User: What is the target, and where does the binder sit?

Reply: It is an archaeal transcriptional regulator of the ArsR family. The site is mostly helical, with some adjoining loops. The structures and binding effects discussed here may be plausible, but they are computed, not measured.

User: Here is the target sequence: MEKNDIKEKLRDLVIEEEISPEHVEKIKRFIRLTKKGQIVFVTPKEKLPLRGQILLYLLGKKLAKELELVDKESASNEEISRGLDADYFQVTARLSELKSQNYVLSVERGEYIIVLARLKEILDRLESMIQEKV

And the starting design, a 72-residue minibinder: SAGEDAEFMERPLEKFRRGELTSADLARMSEIFQRVYAAADEAGRERLRRDLDDDFEGLIEDMIELLRALAQ

Modelled complex:
């Protein structure tokens, strides 16, 4: 088997990580973006547990990066805490939990991105979180 | 007191390992963190900062260790 044939076969291991139009329609129910790429909650963020707010924040960062409104898709613990107006300690704890569940990845020290391979499951959980909050 | 804080922190450590930490737990842990951070020397503060960013379980363990030392 030639090197190029092996390399092409190895690409079968690569997970598709695209956000589809159907995903965007679901995301729009929770958040929107300003022209500067700031995340605005359409669903009041207080209706979501902090884990849900963090997931939406990181989804918003990914979308803002795709639209070239921001320089990077990752966010630090400090950025997330400030953006959500949430306690730094609590944000860090929930990020640790989300990372252990493979919903987020740490791309460098204190910097996180959403795991797009889990996007459908993430969106399903977000809808469930809203329905359970009463 | 530091002794009471150290005893409290044992339960959140177990709950974190089981994925059962509540928001109320975290709020109290955050208050304790601020006290520990204020009381620690610079080496302790650096360790707390590093673990806060990278290793939340290690952070809880660091807090317990420092609280026990302060309680003596």
């Amino acid at each position: 088997m030639e090197k190029n044939d092996i390399k092409e076969k190895l690409r079968d291991l690569v997970i598709e990580e695209e956000i589809s139009p159907e995903h965007v329609e679901k995301i729009k129910r929770f958040i929107r973006l300003t022209k500067k790429g700031q995340i605005v909650f359409v669903t009041p963020k207080e209706k979501l547990p902090l884990r849900g707010q963090i997931l939406l924040y990181l989804l918003g960062k990914k979308l803002a990066k795709e639209l070239e409104l921001v320089d990077k898709e990752s966010a630090s613990n400090e950025e997330i805490s400030r953006g959500l107006d949430a306690d730094y300690f609590q944000v860090t704890a929930r990020l640790s939990e989300l990372k252990s569940q493979n919903y987020v990845l740490s791309v460098e020290r204190g910097e996180y991105i959403i795991v797009l391979a889990r996007l459908k499951e993430i969106l399903d959980r977000l809808e469930s979180m809203i329905q359970e909050k009463v | 007191s530091a002794g009471e804080d150290a005893e409290f922190m044992e339960r959140p450590l177990e709950k974190f390992r089981r994925g059962e930490l509540t928001s109320a737990d975290l709020a109290r842990m955050s208050e304790i963190f601020q006290r520990v951070y204020a009381a620690a020397d610079e080496a302790g503060r650096e360790r707390l900062r590093r673990d806060l960013d990278d290793d939340f379980e290690g952070l809880i363990e660091d807090m317990i260790e420092l609280l026990r030392a302060l309680a003596q």

How do they meet?

Reply: Binder helices 2, 3 and 4 meet the target's helical stretch from Tyr88 to Arg94, helix 1 touches target Ser96, and helix 3 also reaches the loop bearing target Arg109. From here on, residues numbered above 72 are the target's and the rest are the binder's.

User: Glu7→Ala, Pro12→Gly and Lys15→Arg change helix 1 residues with no steady target contact. Do they leave the target bound more firmly in the model?

Reply: Yes, more firmly, so this variant becomes the running best. The new residues make no steady contact either. Removing proline may ease the helix, but no swap can be credited individually.

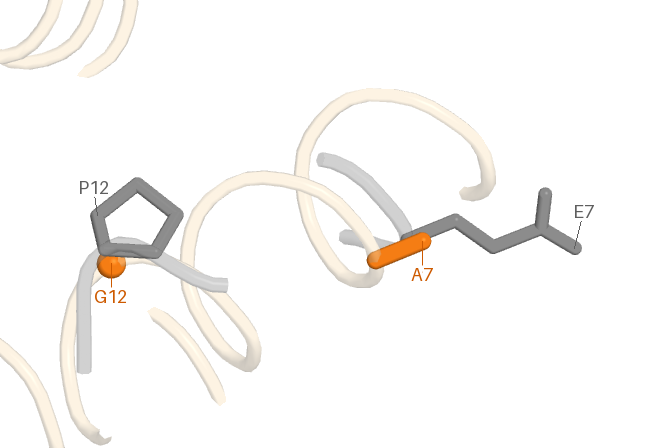
Glu7→Ala and Pro12→Gly, with old side chains gray and new ones orange; target residues, blue in close-ups, are too distant to appear. The close-ups each come from a single predicted structure, whose polar contacts are dashed; the description keeps to bonds found in a majority of the models.

User: Phe16 touches target Ser96, Leu52 touches Tyr88, Phe89 and Thr92, and Leu59 touches Phe89. Is the Phe16→Val, Leu52→Arg, Leu59→Phe variant a stronger or weaker predicted binder?

Reply: A much weaker one. Val16 loses Ser96 and Arg52 loses Thr92, though Phe59 still meets Phe89. A new salt bridge from binder Glu46 to Arg109 apparently cannot offset the poorer packing.

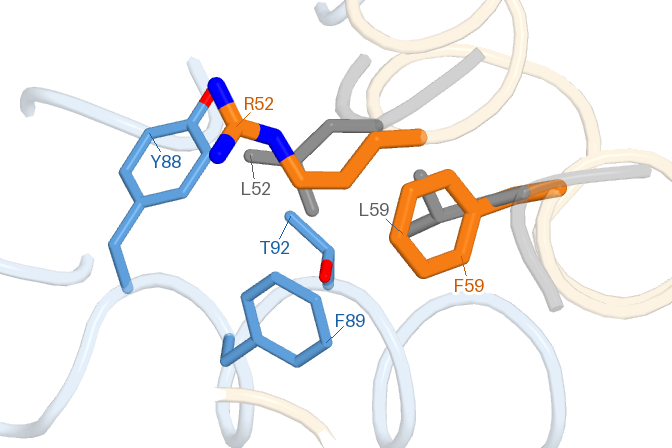
Leu52→Arg and Leu59→Phe beside target Tyr88, Phe89 and Thr92.

User: I'm tempted to drop Phe16→Ser, Ser30→Arg and Leu52→Gln. They alter the same Phe16 and Leu52 contacts, plus Ser30, which in the running best touches Phe89 and hydrogen-bonds to Asp87. Would I miss a better binder?

Reply: No, predicted binding declines sharply. Arg30 forms a salt bridge with Asp87, but Ser16 loses Ser96, and both Gln52 and Met63 lose Phe89. Stripping nonpolar cover from that ring is a likely cost.

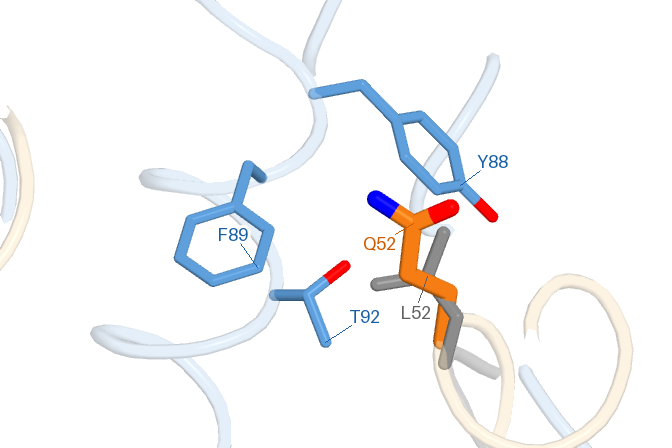
Leu52→Gln beside target Tyr88, Phe89 and Thr92.

User: In helix 2, Ser23 grazes Gln90 and Arg94, Leu26 rests against Gln90, Ala93 and Arg94, and Ser30 bonds to Asp87. Tighter or looser after Ser23→Val, Leu26→Arg and Ser30→Asn?

Reply: Far looser, by prediction, with no reliable bound arrangement. Arginine at 26 would bring positive charge close to Arg94, though any of the swaps could be responsible.

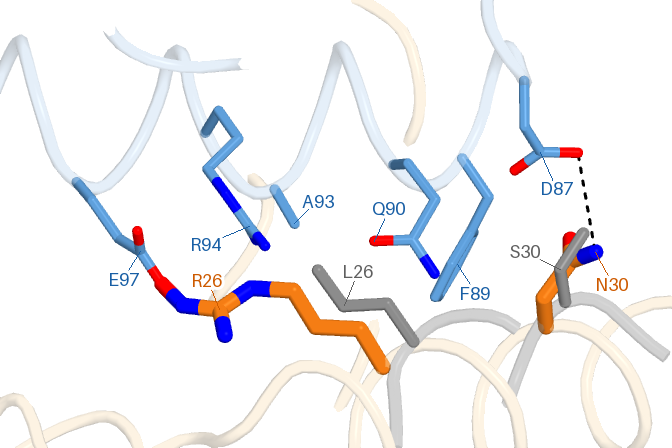
Leu26→Arg and Ser30→Asn near target Asp87, Phe89, Ala93 and Arg94.

User: I'm curious whether Ser30→Ile alone, replacing the serine beside Asp87 and Phe89, holds the target more firmly.

Reply: No, the predicted hold is much weaker, and the binder finds no convincing position. Isoleucine's side chain cannot hydrogen-bond to Asp87, and its branched bulk may crowd a spot suited to something small.

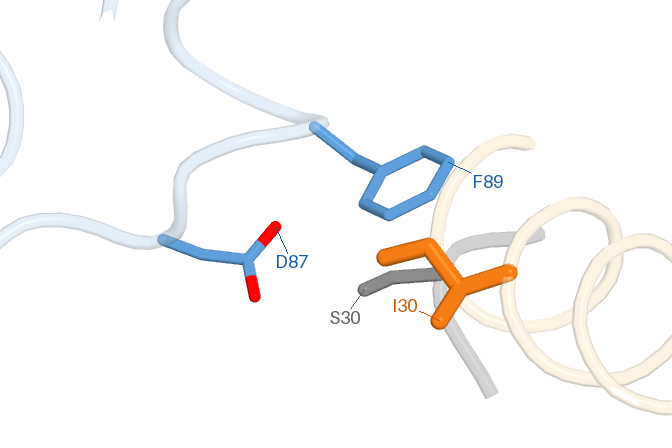
Ser30→Ile beside target Asp87 and Phe89.

User: Met29 lies against Phe89, between Leu26 on Ala93 and Ser30 on Asp87. Does combining Leu26→Arg, Met29→Phe and Ser30→Arg make a stronger or weaker binder?

Reply: A far weaker one is expected, again without a dependable complex. Two long, charged side chains may disrupt helix 2's close fit, and the effect of Phe29 cannot be separated out.

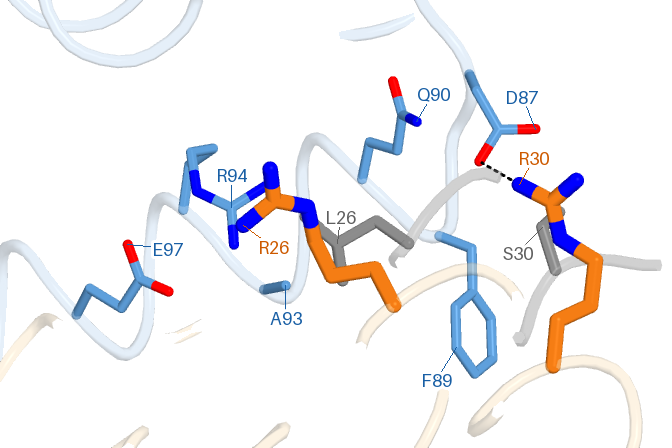
Leu26→Arg and Ser30→Arg near target Asp87, Phe89, Gln90 and Arg94.

User: Would skipping Leu26→Tyr, at the contact with Gln90, Ala93 and Arg94, mean missing a better binder?

Reply: No, computed binding falls steeply, and the placement becomes uncertain. The small Ala93 lets a helix approach closely, probably leaving room for leucine but not a rigid ring.

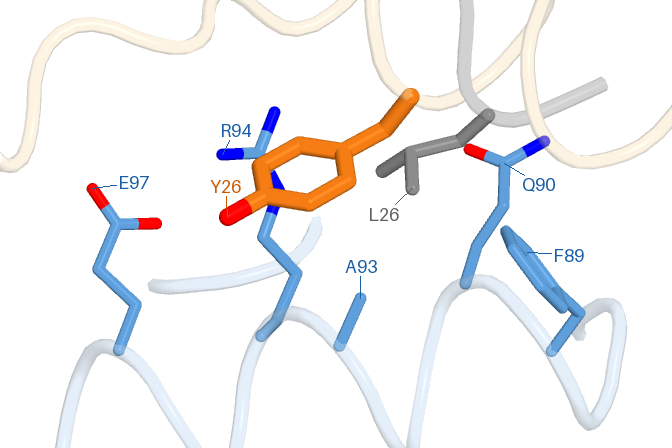
Leu26→Tyr near target Gln90, Ala93 and Arg94.

User: Gly58, in helix 4, has no steady target contact. Tighter or looser after Gly58→Ile?

Reply: Tighter, in the prediction, and the swap joins the running best. Ile58 stays off the target, but Ile60 now reaches Phe89 and Asp53 gains a backbone-to-backbone hydrogen bond with Gly110, while Leu52 stops packing against Thr92. Replacing flexible glycine may steady the helix and position its neighbors.

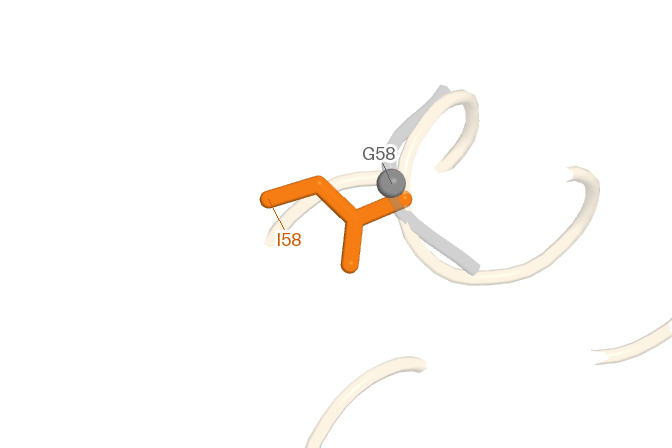
Gly58→Ile, with no target residue near enough to draw.

User: Phe33, in helix 2, sits against Phe89. Does Phe33→Ile leave the target more firmly bound?

Reply: No, much less firmly in the model. Ile33 still touches Phe89, but Ser30 loses its Asp87 bond, Leu52 loses Phe89 and Phe56 loses Thr92. The aromatic ring seems to support the surrounding interface.

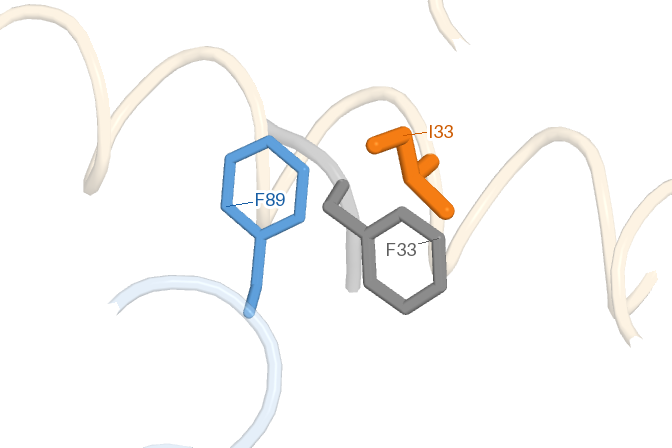
Phe33→Ile beside target Phe89.

User: Ser23 now grazes only Arg94, Leu26 has added Phe89 to its contacts, and Asp54 forms a salt bridge with Arg109. Stronger or weaker with Ser23→Ala, Leu26→Val and Asp54→Asn?

Reply: Weaker, as computed. Ala23 gains a backbone hydrogen bond to Gln90, but Val26 falls short of Arg94 and Asn54 forfeits the salt bridge. Ile60 and Met63 also leave Phe89, and Ser30 loses its Asp87 bond, suggesting a less snug fit overall.

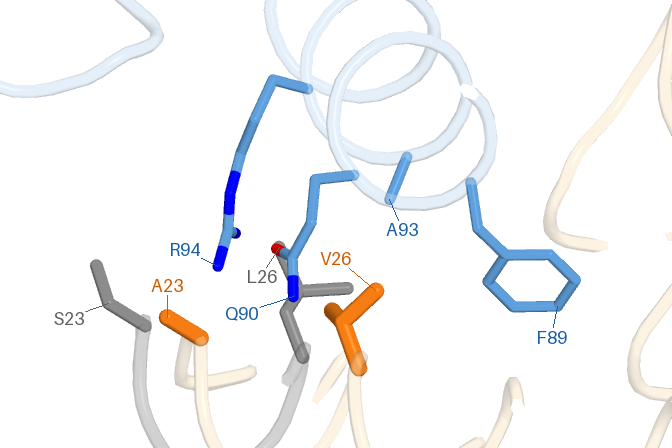
Leu26→Val and Ser23→Ala near target Phe89, Gln90, Ala93 and Arg94.

User: I'm tempted to drop Leu26→Met, which replaces the leucine spanning Phe89, Gln90, Ala93 and Arg94. Would I miss an improvement?

Reply: No, predicted binding drops greatly. Met26 loses Phe89, and Arg94 trades its hydrogen bond to the Leu21 backbone for one to Ser23. Methionine is similarly sized and nonpolar, so leucine's branched shape probably matters.

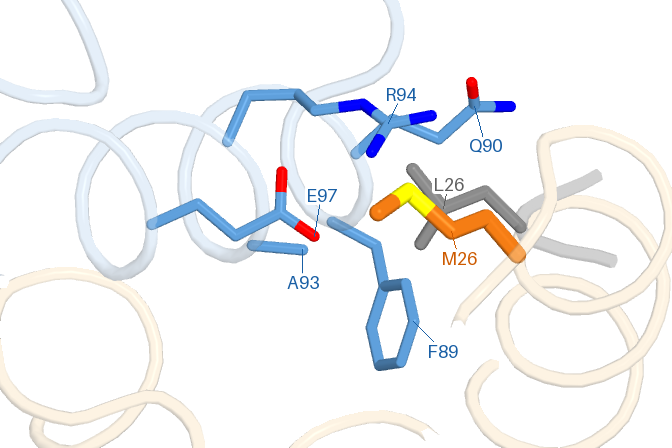
Leu26→Met near target Phe89, Gln90, Ala93 and Arg94.

User: In helix 4, Phe56 covers Phe89, Thr92 and Ala93, and Met63 touches Phe89. Ser30 bonds to Asp87. Tighter or looser after Ser30→Arg, Phe56→Leu and Met63→Glu?

Reply: Far looser is the prediction, with no trustworthy docking. Shrinking Phe56 while placing charges around Phe89 plausibly spoils the nonpolar patch.

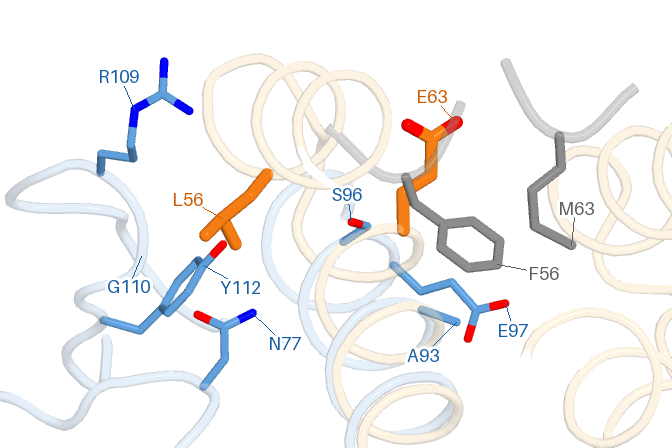
Phe56→Leu and Met63→Glu, with the variant superimposed on the earlier design's pose, near target Ala93, Ser96 and Arg109.

User: I'd appreciate your view on Ile60→Tyr, at another helix 4 contact with Phe89. Is the target held more firmly?

Reply: No, the modelled grip is much weaker. Tyr60 makes no steady target contact, Leu26 loses Phe89, and Asp53 loses its Gly110 bond. The larger side chain may not fit the cluster.

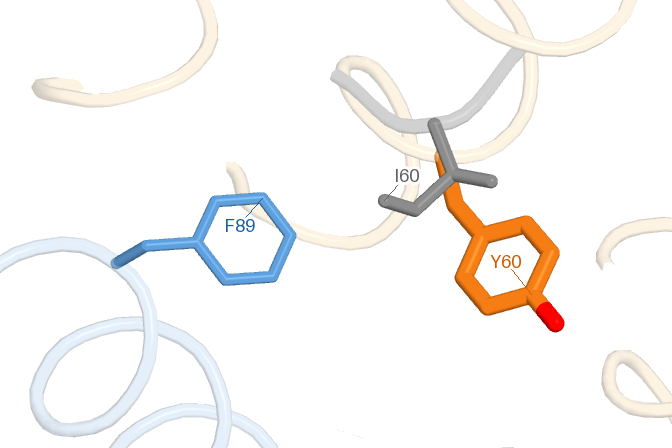
Ile60→Tyr with target Phe89.

User: Asp54, in helix 3, pairs with Arg109. Is the Asp54→Thr variant stronger or weaker?

Reply: Neither; predicted binding is about equivalent, so Asp54 stays. Thr54 only brushes Arg109, while Asp53 now rests against it. The salt bridge looks dispensable, perhaps because water competes for these charges or the neighbor compensates.

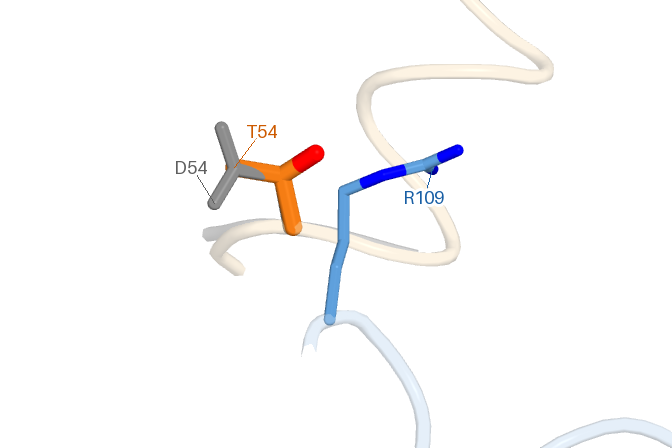
Asp54→Thr beside target Arg109.

User: Phe33, Leu52 and Phe56 all touch Phe89, with Leu52 also on Tyr88 and Phe56 on Thr92 and Ala93. Would dropping Phe33→Tyr, Leu52→Thr and Phe56→Tyr forfeit a better binder?

Reply: No, expected binding declines severely. Both tyrosines keep the old contacts. Thr52 hydrogen-bonds to Tyr88 but loses Phe89, as does Ile60, and Asp53 loses its own Tyr88 bond. Hydroxyls may be costly in this greasy cluster.

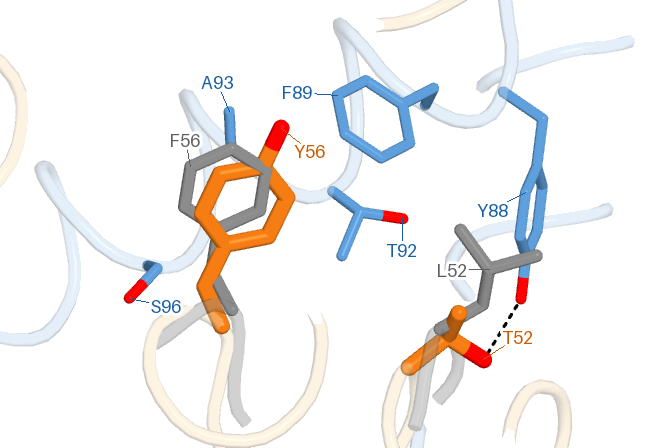
Phe56→Tyr and Leu52→Thr near target Tyr88, Phe89, Thr92 and Ala93.

User: Tighter or looser after Met29→Trp, at its contact with Phe89?

Reply: Neither, really, in the model, so Met29 stays. Trp29 keeps Phe89, while Phe16 shifts from Ser96 to Ala93, Phe56 gains Ser96, and Leu52 trades packing on Phe89 for Thr92. The interface seems to absorb the bulk by rearranging.

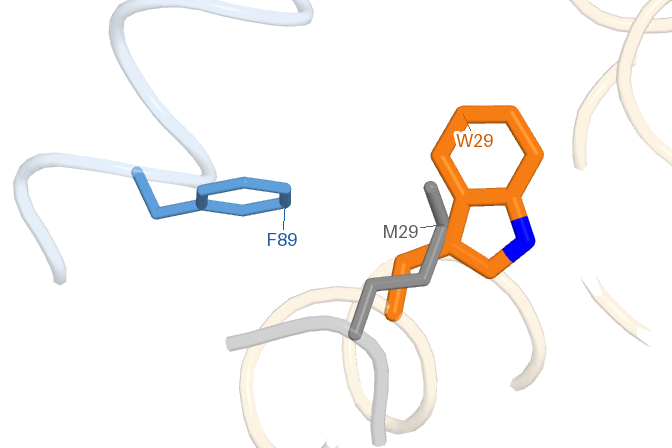
Met29→Trp beside target Phe89.

User: Phe16 now touches Ser96 and Glu97, Ser30 bonds to Asp87, and Asp53 bonds to Tyr88 and Gly110. Do Phe16→Lys, Ser30→Tyr and Asp53→Trp give a firmer hold?

Reply: No, the predicted hold is far weaker, with no credible binding position. Large rings replacing two small hydrogen-bonding residues may cause crowding, though Lys16 could also contribute.

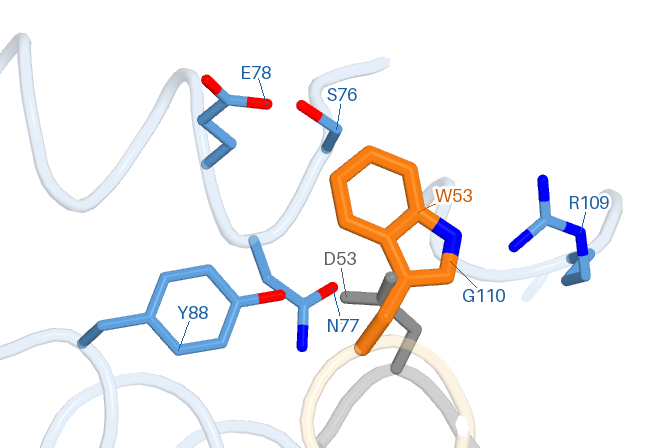
Asp53→Trp near target Asn77, Tyr88, Arg109 and Gly110.

User: Ser23 and Leu26 border Arg94, and Leu52 lies against Tyr88 and Phe89. Is the Ser23→Thr, Leu26→Val, Leu52→Phe variant stronger or weaker?

Reply: Much weaker, as modelled. Phe52 keeps that packing, and Thr23 and Phe52 gain backbone hydrogen bonds to Gln90 and Asn77, respectively. But Val26 misses Arg94, Asp53 loses its Tyr88 bond and Ile60 leaves Phe89, so the new contacts may come at the expense of fit.

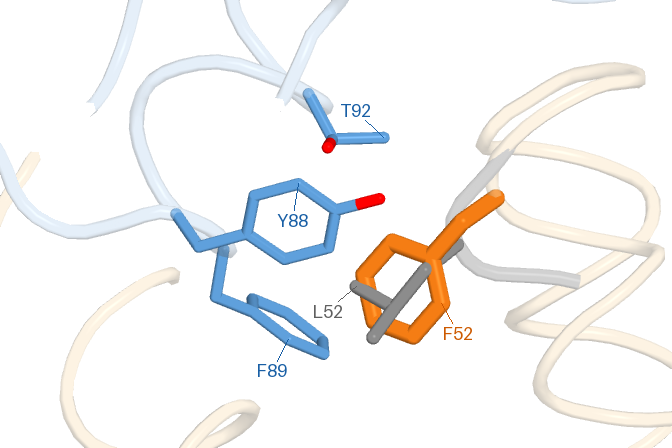
Leu52→Phe beside target Tyr88, Phe89 and Thr92.

User: Which design comes out best overall?

Reply: The one carrying Glu7→Ala, Pro12→Gly, Lys15→Arg and Gly58→Ile. It is predicted to bind far better than the start, with a confidently modelled interface, although none of those residues steadily touches the target.

Its sequence is: SAGEDAAFMERGLERFRRGELTSADLARMSEIFQRVYAAADEAGRERLRRDLDDDFEILIEDMIELLRALAQ

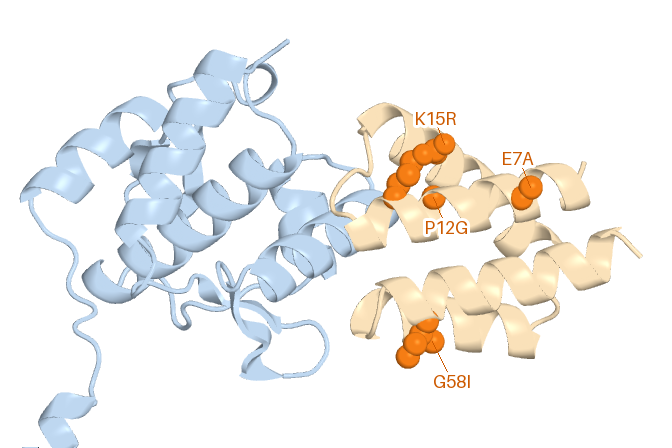
The final complex, with the target pale blue, the binder pale orange and side chains that differ from the start as orange spheres.

User: So what does this target want from a binder?

Reply: The predictions favor a fitted nonpolar pocket around target Phe89, built from binder Leu26, Met29, Phe33, Leu52, Phe56, Leu59, Ile60 and Met63. Single swaps support leucine at 26, an aromatic ring at 33, isoleucine over tyrosine at 60, and small, polar serine at 30, beside Asp87. The case for Phe16, Leu52, Phe56, Leu59, Met63 and the Asp53 bond to Tyr88 rests on combined swaps and is less certain. Position 29 tolerates tryptophan, and position 54 can do without its charge.

The predictions argue against adding charge or hydroxyls around Phe89, enlarging position 30, or reshaping position 26. They favor preserving that pocket and seeking gains in the helices that support it.